Side chains at the interface of a minibinder and a tRNA-binding domain

The surface this binder covered was made mostly of strands and loops, with leucine and isoleucine side chains, exposed backbone, and several lysines and an arginine close by. It belonged to the tRNA-binding domain of the phenylalanine-tRNA ligase beta subunit from Parasynechococcus marenigrum, and the binder was a helical miniprotein of 94 residues. Every structure here was computed, and every verdict on binding is a prediction from a modeled interface, not a measurement.

Target sequence: SARAKGVVVGFVKDREKHPNADKLSVCQVDIGSEESIQIVCGAKNVRAGLHVPVAMVGAELPAVNLTIKSGELRGVSSNGMICSLSELGLATESDGIAELDALTDELPALGAPVA

Starting binder sequence: NSVLEKIYSGGFTEKQQILLVQLYENLMEGEDKYAGRNVQIIENIVDSVVEDEDKQEYLKKLHIDRLEDIHDNADEFTDEDIEEFVEDLIEDVQ

The two are predicted to dock like this:
């Protein structure tokens, strides 16, 4: 199947400008676990208060042929990826990360699978 | 003699070829939205081609640092500079 695995509903609790990169954001993302996940994101539309699809470390995204790994961008750790609809295979094109709030009136619980 | 010819003739698996083409195409488009995606691509390539863990970590840091320079200074990098970056990555992982 061409379906994404390991992608869950998350909530962007905090977004700050990356200390070493003007165009990146350092986000604290709640996925229903005890601690937030820190994710560095380059999307222009990321902001606190959004519900977003979060690919956890180990997630498989067949639409873009990626297994999501932990990493660092400009010295700041990133432990997941906030996804666009096209990266999830749910659209042929998309502009920025998916804002789940705009796509549904009934959001699943934090940590629930997306797609 | 194109970068694409080197990707397809370089002995990479089909999945590796797709990732390298995607990296090349993302960089030629030049949009900042790919910064995190391109890091994931480089990590996936290095982990899949290089077996030595210390070499993996070295090559990831080297090429991710170079990638970050390209993203931060996009107006200073020509198409030829981007081609050279991808070619250097290909050479280094092999």

Each mutant was made from the best design so far, the incumbent, and compared with it. All substitutions were in the binder.

The first mutant changed Q to D at position 40, in helix 3. Q40 had rested against the target's L66 and I68 and hydrogen-bonded to the backbone of its K69. The prediction classed this mutant as strongly affinity-reducing. No reliable bound arrangement emerged, so the reason has to be inferred from the old contacts: aspartate is shorter than glutamine, carries a charge, and has no amide to donate a hydrogen bond. Q40 stayed.

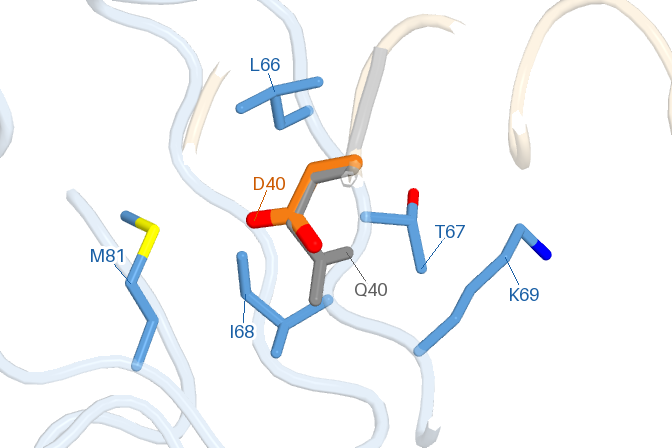
Q to D at position 40, laid onto the earlier design's pose, with the old side chain in gray, the new one in orange, and target residues including L66, I68 and K69 in blue. The close-ups each come from a single predicted structure, whose polar contacts are dashed; some don't hold up in repeat predictions, and the text doesn't count them.

One helical turn along came N to L at position 44. N44 had touched the target's L66 and hydrogen-bonded to the backbone of its T67. The variant looked, in the model, like a far worse binder than the incumbent, and it could not be placed on the target with confidence. Leucine is close to asparagine in size, but its side chain cannot hydrogen-bond, which probably left the target's backbone without a partner. N44 was kept.

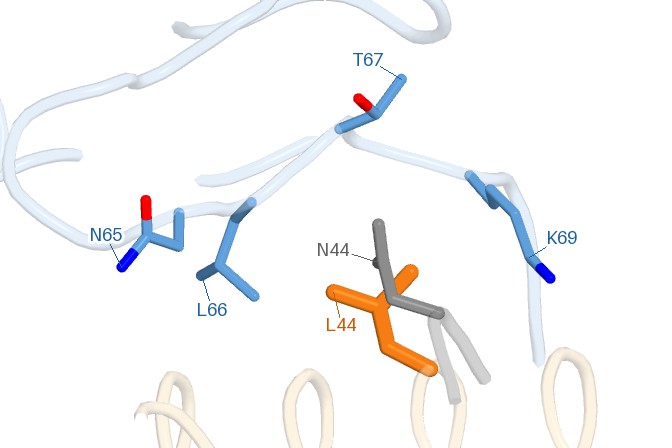
N to L at position 44, with target residues N65, L66, T67 and K69.

In helix 2, the substitution L to Y at position 19 replaced a side chain that had lain against the target's N65 and L66. It was predicted to be a large setback. The model settled on no trustworthy complex, though a plausible reading is that tyrosine's long, rigid ring did not fit where leucine had. The starting design remained the incumbent.

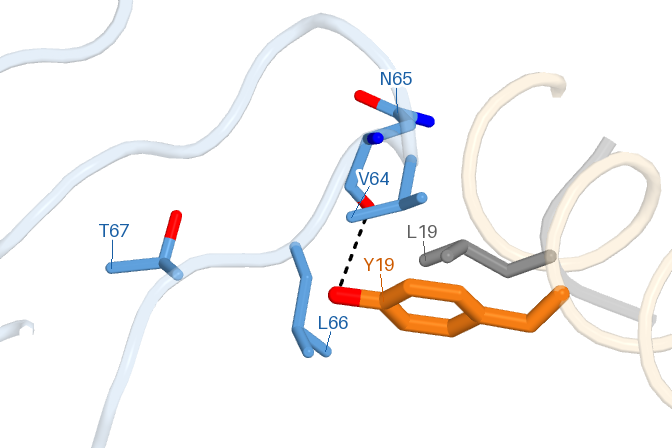
L to Y at position 19, with target residues V64, N65, L66 and T67.

The next mutant changed A to F at position 35, in helix 3, where alanine had only grazed the target's L24 and L73. Owing to this substitution, the complex was predicted to strengthen greatly. F35 packed against both leucines, suggesting that the ring filled a hydrophobic space that a methyl group had left mostly empty.

Other contacts shifted too. The binder's Q22 and K33 gained hydrogen bonds to the target backbone at V64 and S94, respectively, while the target's R74 lost a backbone hydrogen bond with the binder's E68 and a salt bridge with its D72. This mutant became the incumbent.

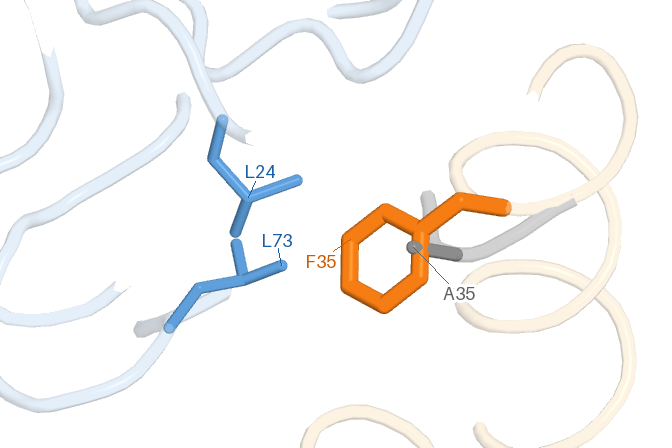
A to F at position 35, with target residues L24 and L73.

The substitution F to L at position 35 then exchanged the ring lying on the target's L24 and L73 for a smaller, branched side chain. As far as predicted binding went, it was detrimental. L35 still reached both leucines, and the two lost bonds to the target's R74 returned, but other contacts went, including the hydrogen bond from the binder's Q22. Touching the same residues need not mean filling the same space, and the larger ring probably filled it better. F35 stayed.

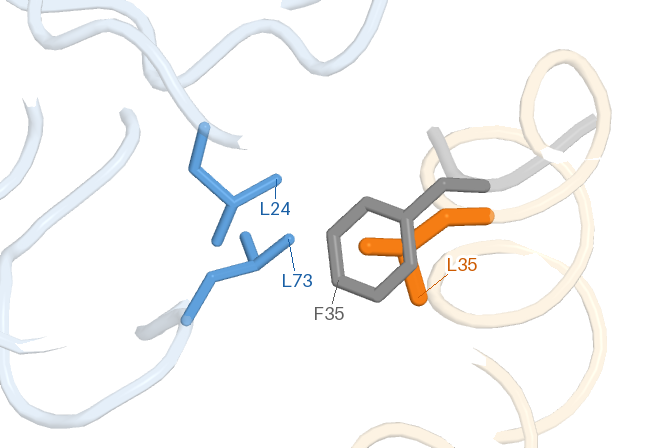
F to L at position 35, with target residues L24 and L73.

Also in helix 3 was the substitution E to L at position 43. E43 had leaned on the target's K69 without forming a salt bridge. This mutant was classed as affinity-enhancing in the prediction. L43 lay against the same lysine, and the binder's N44 now touched it too, although its V39 lost contact with the target's L73. Lysine has a long hydrocarbon stem beneath its charged tip, and leucine likely suited that stem better than an unpaired carboxylate did. L43 joined F35 in the incumbent.

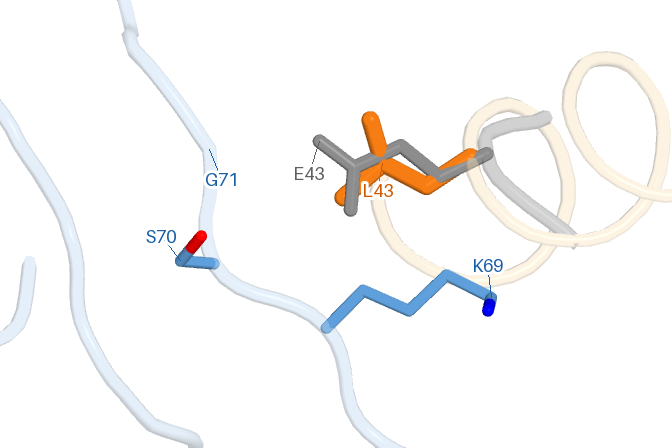
E to L at position 43, with target residues K69, S70 and G71.

Another mutant carried K to Q at position 15, in helix 2, where lysine had just brushed the target's N65 and T67. In the model it looked like neither a better nor a worse binder than the incumbent. Q15 made only glancing contact with the target's N65, so the position seemed too peripheral for this change to matter. K15 was retained.

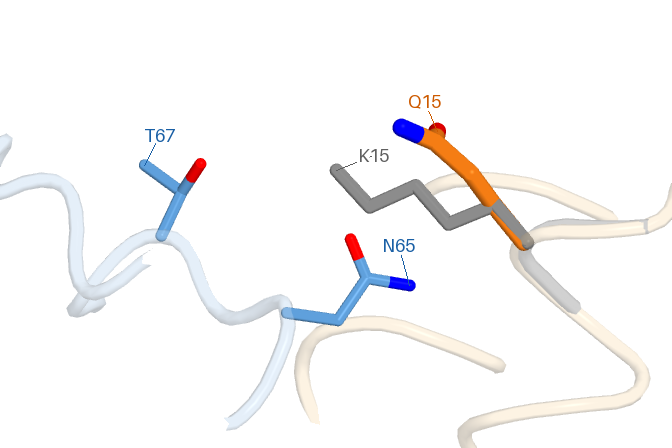
K to Q at position 15, with target residues N65 and T67.

In helix 4 came E to I at position 68. E68 had packed against the target's L24, L73 and R74 and formed a salt bridge with that arginine. By the prediction, the substitution was likely an improvement. I68 kept all three neighbors without the salt bridge. The binder's V39 regained the target's L73, and the binder's H71 gained contacts with target residues K23 and G42. Holding a charge against two leucines probably cost more than the salt bridge repaid, whereas isoleucine matched their greasy surface. I68 was carried forward with F35 and L43.

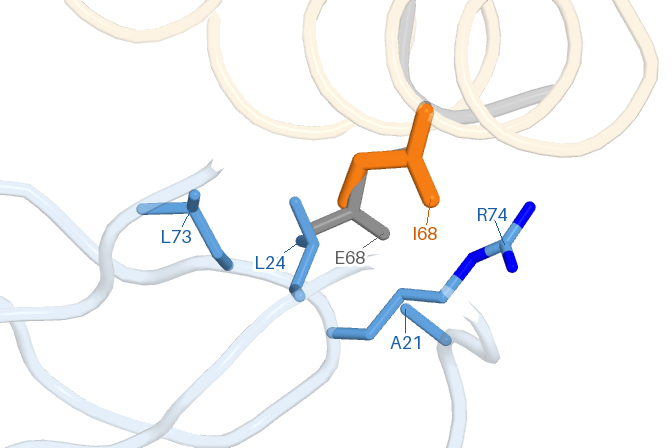
E to I at position 68, with target residues A21, L24, L73 and R74.

The substitution K to E at position 33 reversed a charge in helix 3. K33 had hydrogen-bonded to the backbone of the target's S94 and touched its D95. With this change, the complex was predicted to hold together about as before. E33 hydrogen-bonded to the target's S94 and to the backbone of its G96, and new hydrogen bonds appeared elsewhere, but the glutamate also sat near the negative charge of the target's D95. Those gains and that repulsion may have canceled. The incumbent kept K33.

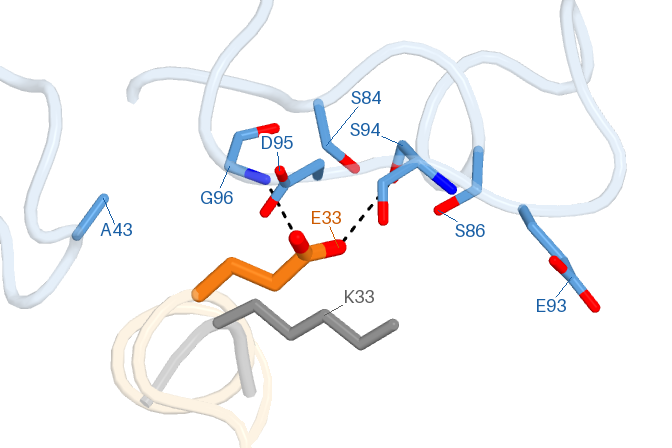
K to E at position 33, with target residues including S86, S94, D95 and G96.

Next was R to L at position 37, in the same helix. R37 had contacted the target's V64 and formed a salt bridge with its E87. For modeled binding, the substitution was neutral. L37 kept only the valine contact, and the binder's Q22 lost its hydrogen bond to the target. The salt bridge apparently added little, as is common when water competes for both charges. R37 stayed.

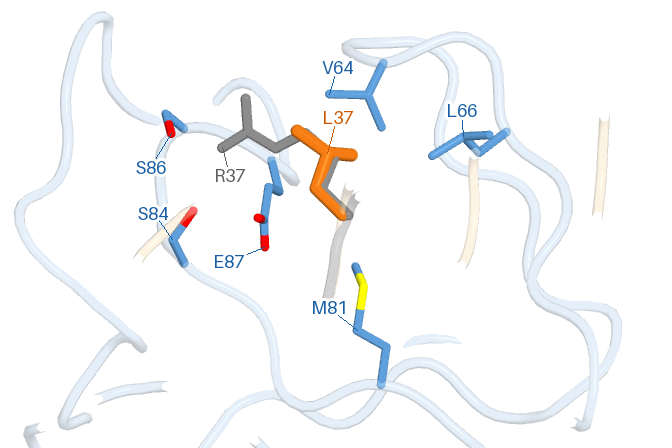
R to L at position 37, with target residues including V64, M81 and E87.

Back in helix 4, a mutant changed H to F at position 71. H71 had sat against the target's K23, L24 and G42 and hydrogen-bonded to the backbone of that lysine. Its predicted classification was affinity-neutral. F71 touched the same residues and bonded to the lysine through its own backbone, while the binder's D32 gained a salt bridge there. Either flat ring seemed able to cover this patch, and H71 was kept.

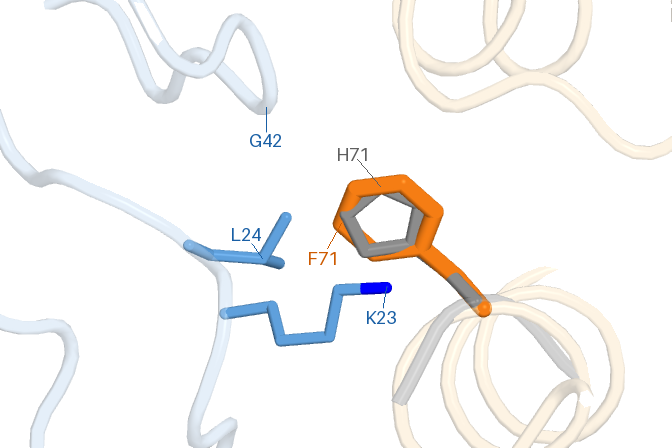
H to F at position 71, with target residues K23, L24 and G42.

The neighboring substitution was D to Q at position 72. D72 had touched the target's A21 and D22 and hydrogen-bonded to the target backbone at D22 and K23, which put two negative charges close together. The variant looked no stronger and no weaker than the incumbent in the model. Q72 removed that repulsion and still hydrogen-bonded to both residues, but the binder's D65 and H71 each lost a hydrogen bond to the target, perhaps offsetting the relief. D72 remained.

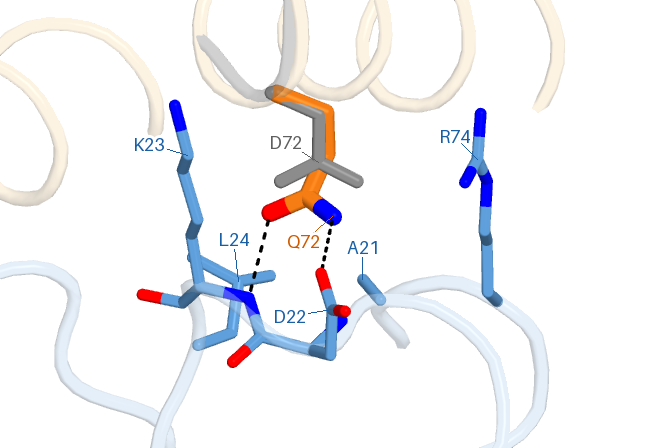
D to Q at position 72, with target residues including A21, D22 and K23.

The substitution D to E at position 65 lengthened an acidic side chain in helix 4. D65 had made a salt bridge with the target's R74 and a hydrogen bond to it through its own backbone. The computed result was likely a wash. E65 kept the salt bridge without the hydrogen bond, suggesting that the flexible arginine could accommodate either length. The incumbent was unchanged.

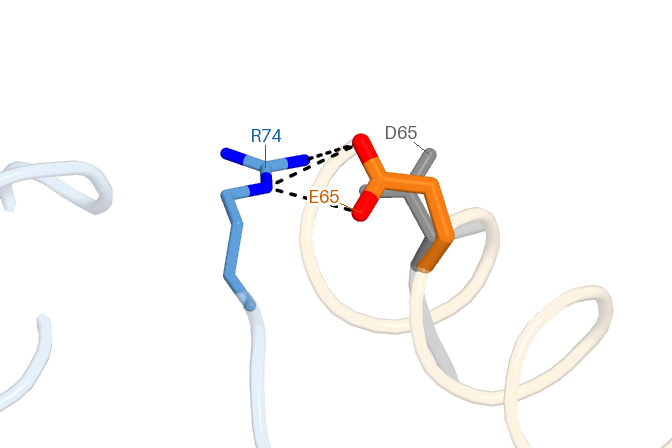
D to E at position 65, with target residue R74.

Another mutant changed L to Y at position 43, where leucine had rested on the target's K69. The complex was expected to stay about as strong as before. Y43 kept the lysine contact and also reached the target's G71. A ring can lie along a lysine stem much as leucine can, which may explain why the two served equally well. L43 stayed.

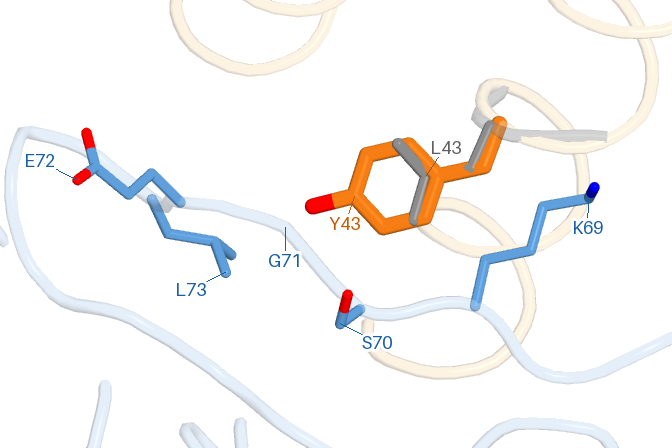
L to Y at position 43, with target residues including K69, G71 and L73.

The substitution R to K at position 37 kept a positive charge where arginine had touched the target's V64 and paired with its E87. As far as binding the target went, it was predicted to be neutral. K37 touched the valine but made no salt bridge, and the binder's Q22 again lost its hydrogen bond. As with leucine here, the result suggested that the ion pair was dispensable. The incumbent retained R37.

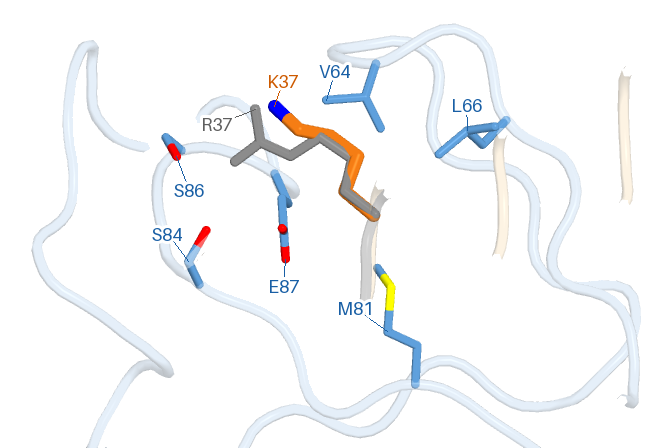
R to K at position 37, with target residues including V64, S86 and E87.

In helix 2, Q to S at position 22 shortened a side chain that had packed against the target's V64 and hydrogen-bonded to its backbone. The prediction classed the mutant as affinity-neutral. S22 made no lasting contact with the target, and the binder's I41 slipped off the target's L66. The contacts do not explain why these losses were tolerated. Q22 was kept.

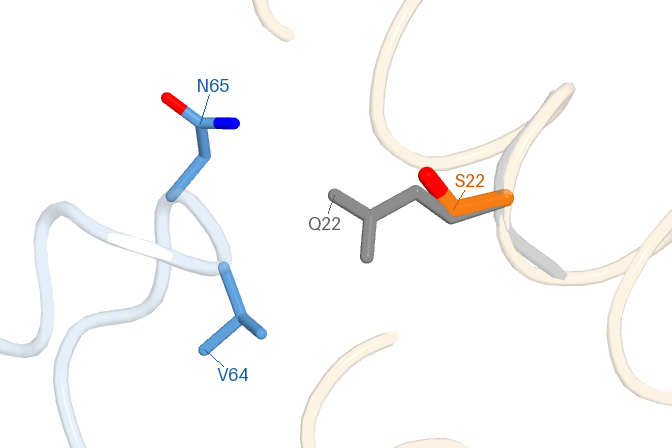
Q to S at position 22, with target residues V64 and N65.

The best design overall carried three substitutions: A to F at position 35, E to L at position 43 and E to I at position 68. It was predicted to bind far better than the starting design, with a confidently modeled interface.

Final binder sequence: NSVLEKIYSGGFTEKQQILLVQLYENLMEGEDKYFGRNVQIILNIVDSVVEDEDKQEYLKKLHIDRLIDIHDNADEFTDEDIEEFVEDLIEDVQ

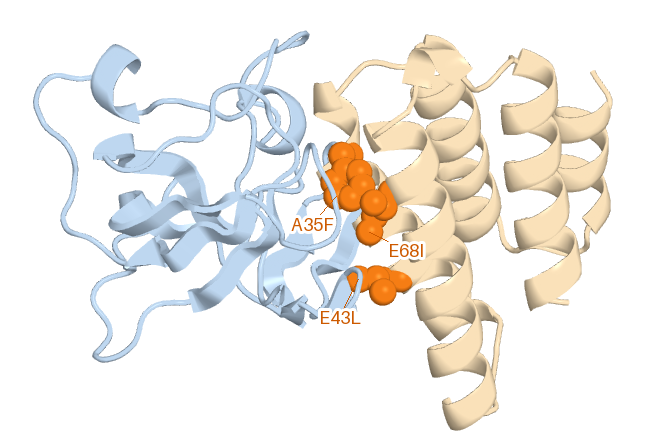
The whole final complex, with the target in pale blue, the binder in pale orange, and the side chains that differ from the start as orange spheres.

Against this target, the predictions favored hydrophobic cover for the target's L24 and L73. At binder position 35, phenylalanine did better than leucine or alanine, and at 68 isoleucine did better than glutamate, even at the price of a salt bridge. Beside the target's K69, they favored leucine or tyrosine at binder position 43. Binder positions 15, 22, 33, 37, 65, 71 and 72 tolerated the substitutions tried but gained nothing from them.

Along the target's stretch from N65 to K69, the predictions favored keeping the binder's L19 for packing and the amides of Q40 and N44 for hydrogen bonds to the backbone, though only one alternative was tried at each. The things to avoid were a bulky tyrosine at 19, a short acid at 40, a nonpolar leucine at 44, and glutamate at 43 or 68, where nonpolar packing appeared to count for more than the positive charge nearby.